User: What is the target, and where does the binder sit on it?

Reply: The target is a SnoaL-like polyketide cyclase from Hapalosiphonaceae. The binder, a nanobody, is modelled against a site that combines a largely helical hydrophobic patch, a row of polar side chains, and a loop beside an arginine. All structures and effects of sequence changes here are computed, not measured.

User: The target sequence is: MSNQNIMPILPEVTQKTIEDHYAAIHALDLDAWVATFAQDGQSYDPVGTPSIQGHAALTQFFQNMFGQFQNVEVTKESMFVVENQAAVKWAATGVTKSGRQFQCEGIDVFHINDSGKIQTLLAYWNPETLKKQLQS

The starting nanobody, numbered sequentially rather than by an antibody scheme, is: QVQLVESGGGLVQAGGSLRLSCAASGIDVEDNNMAWYRQDPGKQRALVARIYASDRLEYDDSVKGRFTISRDNAKNTVHLQMNSLKPEDTAVYYCNADWYLINEEYWGQGTQVTVSS

Folding the sequences together gives this model.
Amino acid sequence: MSNQNIMPILPEVTQKTIEDHYAAIHALDLDAWVATFAQDGQSYDPVGTPSIQGHAALTQFFQNMFGQFQNVEVTKESMFVVENQAAVKWAATGVTKSGRQFQCEGIDVFHINDSGKIQTLLAYWNPETLKKQLQS
Amino acid sequence: QVQLVESGGGLVQAGGSLRLSCAASGIDVEDNNMAWYRQDPGKQRALVARIYASDRLEYDDSVKGRFTISRDNAKNTVHLQMNSLKPEDTAVYYCNADWYLINEEYWGQGTQVTVSS
């Protein structure tokens, strides 16, 4: 007889996982960031591009995206949590390793699994605005 | 405009060493994933070594323990120290820069390395 957990995780778990996710970005901590994702978790970053699936691909993405930053500050301007899902409006500012300043903003939509890990992340943001800032 | 200028290639006997240098202008090497590729006649360029902007290193298996990639941010240069050279290391070596955040990639014109037996 199987014992199935059909109850959704508590919203506080969803919120904690999301807080850990952004804290890891702020700390530029690859291991902590990847650990917030399920082993088979995926990220669409940005939405409209192929998914980044699994810890190996997420690790590569982090190194490419955040490995060029000297620092980054992420502000959660709004956050709405419903059971195991959330939408976050964020704004970020930072400096690249060569000293170029940047700012960007977007919306992240999270689905958290029964173990409290990110199963799916949808990141709504426009990379062209970052590109223009870094080339100016 | 971006320029990558390689130097340090040449003819060397097997077992010898060479140090390749890549001088960058128009970009900052510390904002780029920097790499050395090799090209054999009639073949596509193949990765030899990469240093990511994060300082993570990546090497082709054939050169591990013999080659070392490094970056000097103050001089805006990247180097490949090539030790224990073998005749099969003979190739044109290219410096590569990948500016991931803006999706731009740059190549040098290459430097010939020839290892005689």

The first candidate changes aspartate 28 to tyrosine in CDR1 and serine 54 to tyrosine in CDR2. Asp28 forms a salt bridge with target Arg100, and Ser54 a backbone hydrogen bond with target Gly67. Would it bind better or worse than the start, our baseline?

Reply: Worse, by prediction. Tyr28 touches target Ser98 and Arg100 but cannot pair charges, while Tyr54 lies against target Gln63, Asn64 and Gly67 without the backbone bond. The nanobody shifts, perhaps to accommodate the rings.

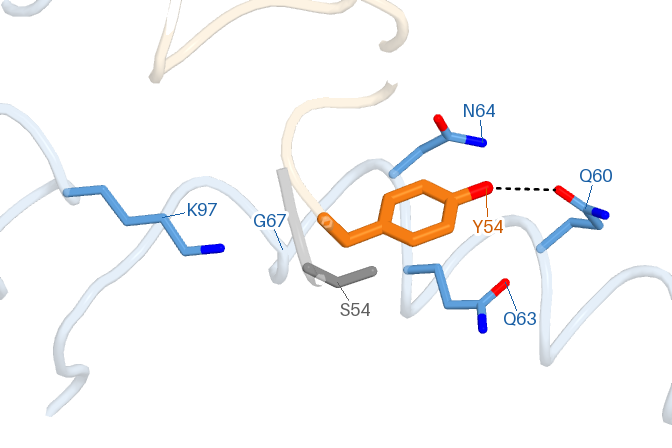
Serine 54 to tyrosine near target Gln63, Asn64 and Gly67, with the old side chain gray, the new orange and the target blue. Each close-up shows one of several predicted models, with close polar atoms joined by dashes; the text follows the consensus of the predictions, so the two can differ.

User: Take aspartate 31 to glycine in CDR1 with serine 54 to asparagine. Asp31 hydrogen-bonds to the target's Lys97–Ser98 loop and pairs with its Arg100; Ser54 bonds to its Gly67. Is the effect enhancing, neutral or detrimental?

Reply: Detrimental to predicted affinity. Gly31 only grazes the target, Asn54 loses the backbone bond, and binder Asp28 loses its salt bridge. Removing the carboxylate probably loosens CDR1's hold.

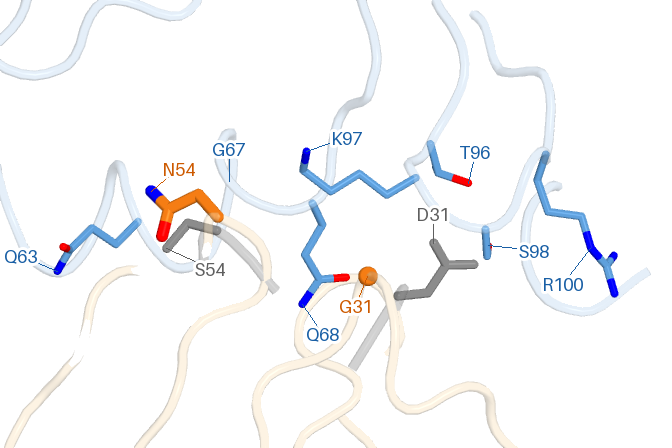
Aspartate 31 to glycine and serine 54 to asparagine, near target Gly67, Lys97, Ser98 and Arg100.

User: Tell me how glutamate 30 to proline in CDR1 fares with leucine 101 to isoleucine in CDR3. Glu30 touches target Lys97 and Ser98; Leu101 sits among target Met65, Gln68, Phe69, Leu130 and Leu134.

Reply: Predicted binding is better, so this becomes the baseline. Pro30 touches target Lys97, and Ile101 keeps leucine's partners. Proline may stiffen CDR1, or isoleucine may fit the hydrophobic patch more closely.

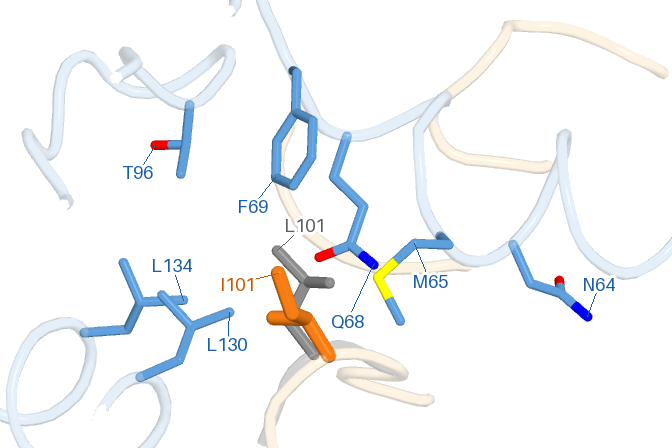
Leucine 101 to isoleucine among target Met65, Phe69, Leu130 and Leu134.

User: Would aspartate 31 to glutamate with alanine 53 to glutamate bind better or worse? Asp31 bonds to target Thr96, Lys97, Ser98 and Arg100, and Ala53 in CDR2 rests against target Gln68.

Reply: Far worse than the baseline, as modelled. No reliable binding arrangement emerges, so new contacts are unknown. The longer side chains may simply not fit.

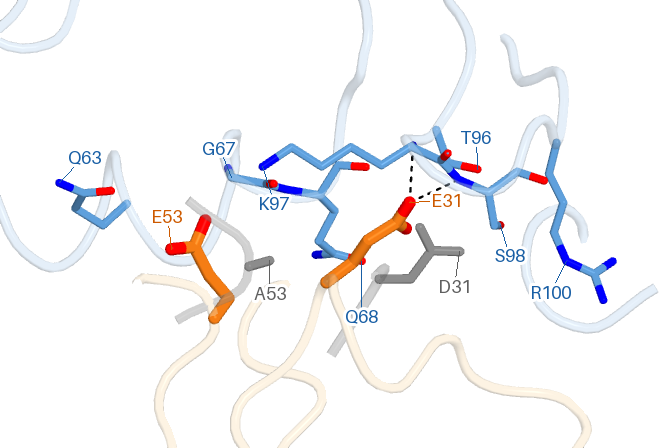
Aspartate 31 to glutamate and alanine 53 to glutamate, near target Gln68, Thr96, Lys97 and Ser98.

User: Classify serine 54 to glycine with isoleucine 101 to leucine. Ser54 now hydrogen-bonds to target Gln63, and Ile101 occupies the hydrophobic patch.

Reply: Detrimental, by prediction. Gly54 hardly reaches the target, Leu101 keeps the same neighbours, and binder Glu104 loses a salt bridge to target Lys131. The missing serine hydroxyl is a plausible cause, though the return to leucine may contribute.

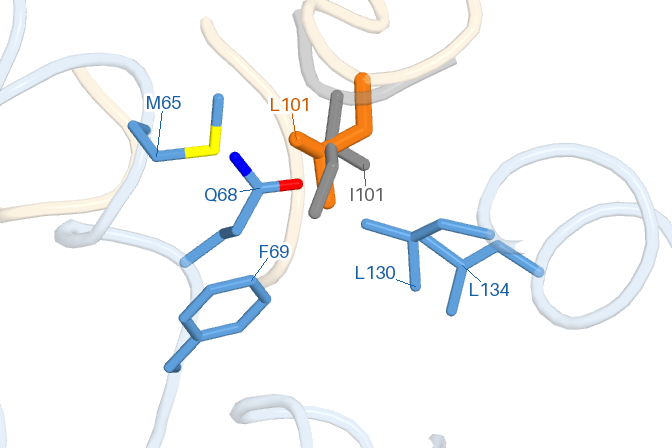
Isoleucine 101 to leucine among target Met65, Phe69, Leu130 and Leu134.

User: Does valine 29 to phenylalanine with tyrosine 100 to phenylalanine leave binding better or worse? Val29 in CDR1 has no consistent target contact; Tyr100 in CDR3 lies against target Asn64 and Met65.

Reply: Better in the prediction, and both changes join the baseline. Phe29 still lacks a steady contact, and Phe100 keeps both neighbours. Binder Tyr52 trades its bond to target Gln60 for contact with Gln63, and binder Asp31 loses its salt bridge. A less polar ring may suit the methionine, or Phe29 may support CDR1; the contacts do not settle it.

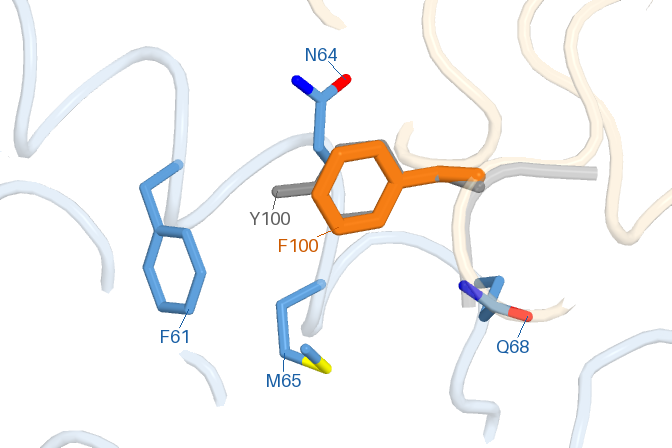
Tyrosine 100 to phenylalanine beside target Phe61, Asn64 and Met65.

User: Would aspartate 28 to asparagine with aspartate 31 to serine bind better or worse? Asp28 pairs with target Arg100, and Asp31 bonds to target Thr96, Lys97 and Ser98.

Reply: It is expected to bind far worse. Asn28 loses the salt bridge, and Ser31 bonds only to target Ser98. These neutral groups apparently cannot together replace the carboxylates on a surface rich in hydrogen-bond donors.

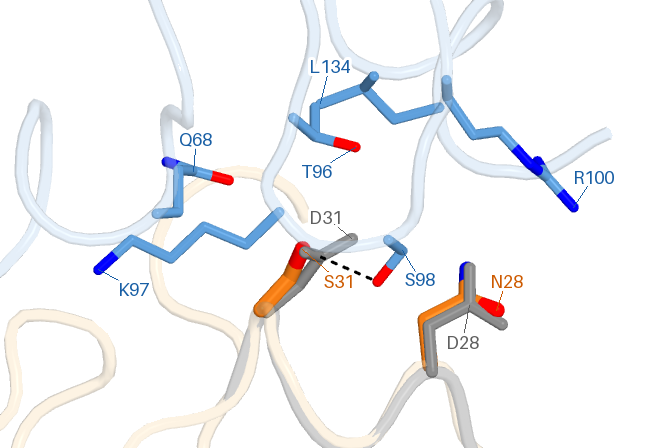
Aspartate 28 to asparagine and aspartate 31 to serine, near target Thr96, Ser98 and Arg100.

User: Classify arginine 50 to threonine with tyrosine 52 to valine, both in CDR2. Arg50 brushes target Gln60, and Tyr52 leans on target Gln63.

Reply: Strongly detrimental to computed affinity. Thr50 has no lasting contact, Val52 only skims the helix, and binder Ser54 loses its bond to target Gln63. The shorter side chains probably leave this edge poorly supported.

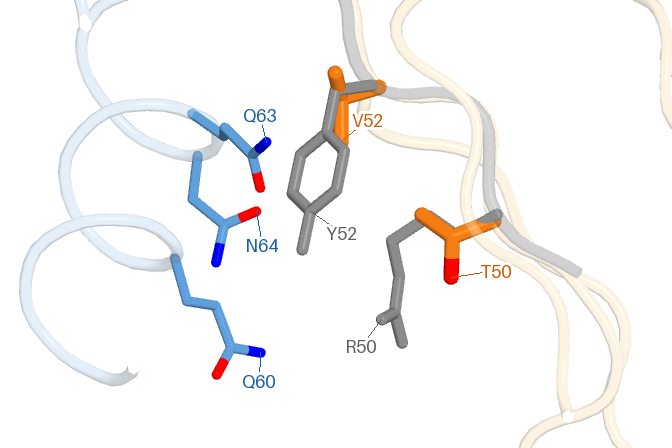
Arginine 50 to threonine and tyrosine 52 to valine, near target Gln60, Gln63 and Asn64.

User: Tell me how tyrosine 52 to glutamate with phenylalanine 100 to leucine compares. Tyr52 touches target Gln63; Phe100 touches target Asn64 and Met65.

Reply: Predicted binding is far worse. Glu52 hydrogen-bonds to target Gln60, but binder Leu100 and Ile101 both lack contact with target Met65, and binder Ser54 leaves target Gly67. An aromatic ring at binder position 100 may help seat CDR3.

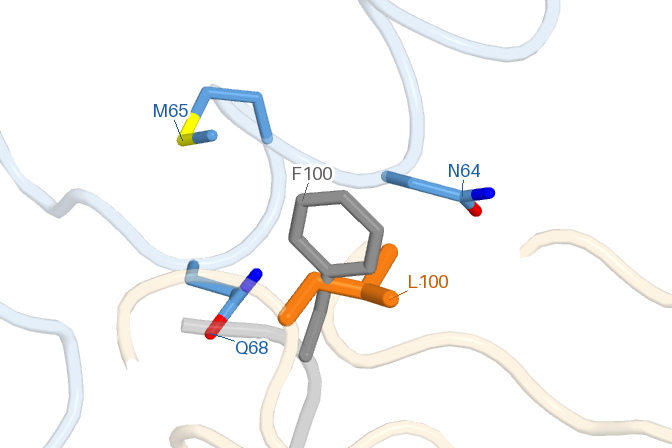
Phenylalanine 100 to leucine beside target Asn64, Met65 and Gln68.

User: Would aspartate 28 to glutamate with alanine 53 to tyrosine bind better or worse? Asp28 meets target Ser98 and Arg100, and Ala53 meets target Gln68.

Reply: Far worse, by prediction, and the nanobody cannot be placed with confidence. Since glutamate preserves the charge, crowding by Tyr53 is a reasonable suspicion, but no more.

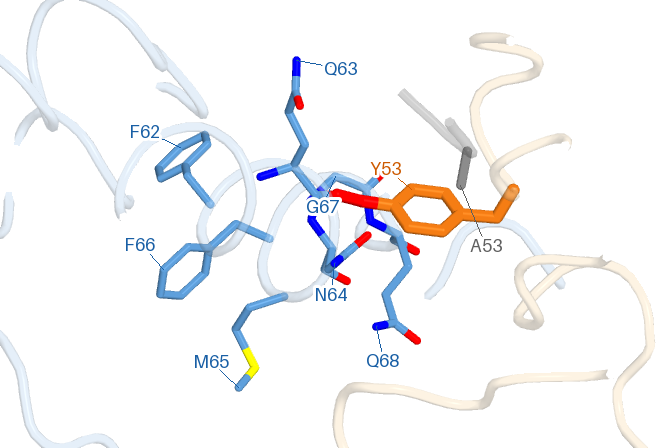
Alanine 53 to tyrosine beside the target stretch from Phe62 to Gln68.

User: Classify aspartate 31 to glutamate with serine 54 to arginine. Asp31 bonds to target Thr96 through Ser98, and Ser54 to target Gln63 and Gly67.

Reply: Strongly detrimental, as modelled, with no dependable docking position. Both changes lengthen residues that make short-range hydrogen bonds, which could push the surfaces apart.

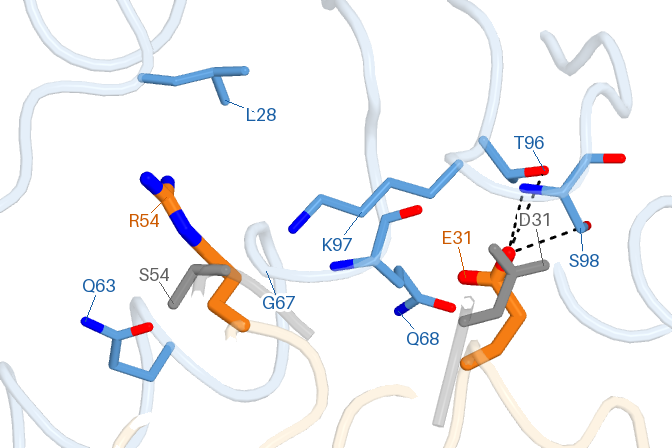
Aspartate 31 to glutamate and serine 54 to arginine, near target Gln63, Gly67, Thr96 and Ser98.

User: Does aspartate 31 to tyrosine with isoleucine 102 to valine leave binding better or worse? Asp31 holds that same loop, and Ile102 in CDR3 contacts target Lys131, Leu134 and Gln135.

Reply: Far worse in the prediction, which leaves the complex's geometry uncertain. Tyrosine probably cannot reproduce aspartate's compact bonding, and valine offers less hydrophobic surface.

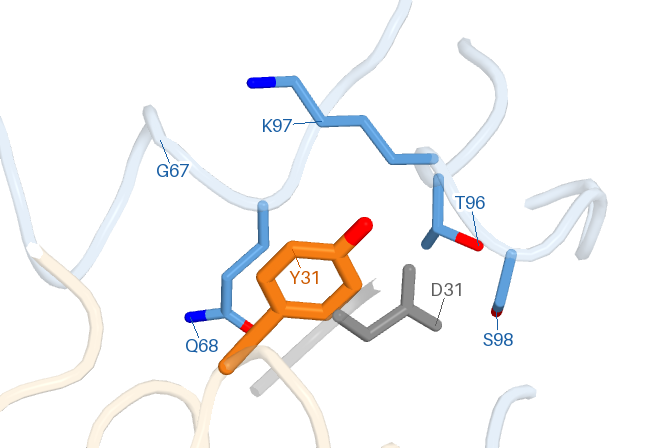
Aspartate 31 to tyrosine near target Thr96, Lys97 and Ser98.

User: Would tyrosine 52 to phenylalanine with arginine 56 to threonine bind better or worse? Both current CDR2 residues rest against target Gln63.

Reply: Neither; predicted binding is about the same, and the baseline stays. Phe52 touches target Gln60 and Gln63, and Thr56 hydrogen-bonds to the latter. The tyrosine hydroxyl and arginine charge seem dispensable in this combination.

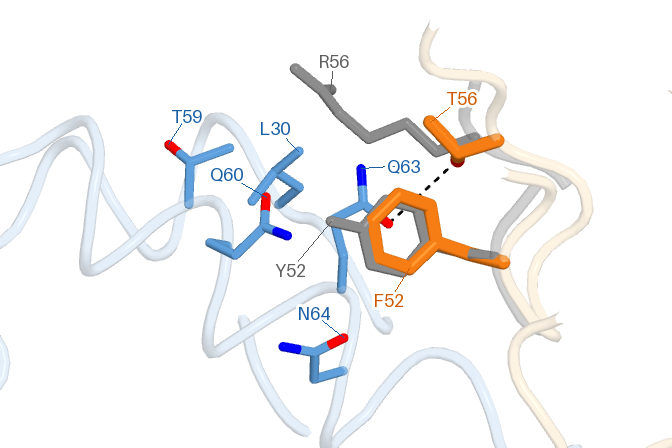
Tyrosine 52 to phenylalanine and arginine 56 to threonine, near target Leu30, Gln60 and Gln63.

User: Classify asparagine 33 to leucine with isoleucine 102 to glutamate. Asn33 in CDR1 hydrogen-bonds to target Asn64; Ile102 lies against target Lys131, Leu134 and Gln135.

Reply: Strongly detrimental to predicted affinity, with no trustworthy placement. Leucine's side chain cannot hydrogen-bond, and glutamate would bring a charge beside target Leu134. Either could be responsible.

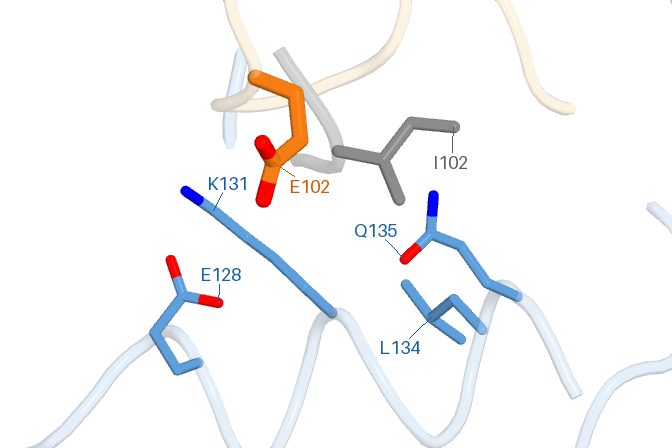
Isoleucine 102 to glutamate, laid onto the baseline's pose near target Lys131, Leu134 and Gln135.

User: Tell me how tryptophan 99 to asparagine with isoleucine 102 to leucine compares. Trp99 in CDR3 only grazes target Gln68 and Leu134; Ile102 touches target Lys131, Leu134 and Gln135.

Reply: Predicted binding is better, making this the baseline. Asn99 brushes target Gln68, and Leu102 keeps isoleucine's partners, so the contacts explain little. Leucine's shape may fit better, or shedding a little-used ring may help CDR3 settle.

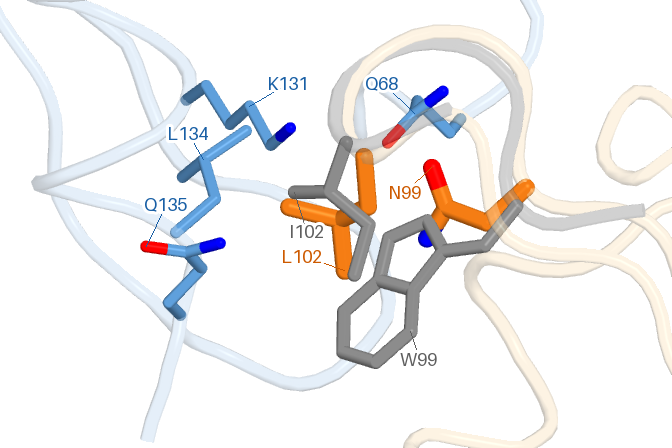
Tryptophan 99 to asparagine and isoleucine 102 to leucine, near target Gln68, Lys131, Leu134 and Gln135.

User: Would serine 54 to glutamine with asparagine 99 to tryptophan bind better or worse? Ser54 bonds to target Gln63 and Gly67, while Asn99 scarcely meets target Gln68.

Reply: Far worse, as computed. Gln54 touches both neighbours but bonds to neither, Trp99 remains marginal, and binder Leu102 loses target Leu134. The lost bonds probably matter, though the restored tryptophan may too.

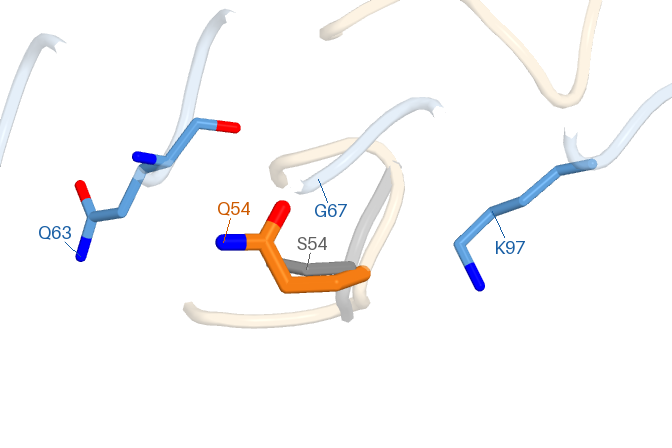
Serine 54 to glutamine near target Gln63, Gly67 and Lys97.

User: Classify alanine 53 to proline with asparagine 99 to leucine. Ala53 rests on target Gln68, which Asn99 only brushes.

Reply: Detrimental, by prediction. Leu99 stays peripheral. Pro53 adds contact with target Gly67 and Lys97, but binder Ser54 loses its backbone bond to that glycine, suggesting that proline reshapes the CDR2 turn.

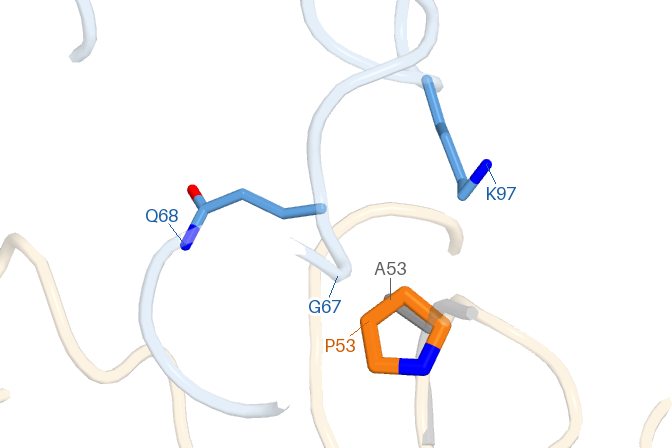
Alanine 53 to proline near target Gly67, Gln68 and Lys97.

User: Which design is best overall?

Reply: The one combining valine 29 to phenylalanine, glutamate 30 to proline, tryptophan 99 to asparagine, tyrosine 100 to phenylalanine, leucine 101 to isoleucine and isoleucine 102 to leucine. It is predicted to bind far better than the start, with a confidently modelled interface.

Its sequence is: QVQLVESGGGLVQAGGSLRLSCAASGIDFPDNNMAWYRQDPGKQRALVARIYASDRLEYDDSVKGRFTISRDNAKNTVHLQMNSLKPEDTAVYYCNADNFILNEEYWGQGTQVTVSS

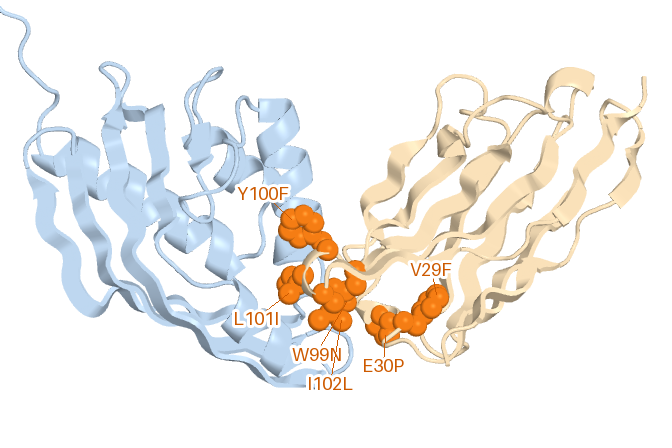
The whole final complex, with the target pale blue, the binder pale orange and side chains that differ from the start as orange spheres.

User: What does this target want from a binder?

Reply: Because the changes come in pairs, single-position preferences are inferences. In CDR3, the predictions favor a hydrophobic run: Phe100 against target Phe61, Asn64 and Met65, Ile101 among target Met65, Phe69, Leu130 and Leu134, and Leu102 along target Lys131, Leu134 and Gln135.

In CDR1 they favor short acids, with Asp28 pairing with target Arg100 and Asp31 bonding to target Thr96 through Ser98, plus Asn33 bonding to target Asn64. In CDR2 they favor an aromatic ring at 52, a small Ala53, and Ser54 bonding to target Gln63 and Gly67, while binder position 56 appears more tolerant.

They argue against replacing either of those aspartates or Ser54, enlarging Ala53, removing the rings at binder positions 52 and 100, or putting a charge into the hydrophobic run.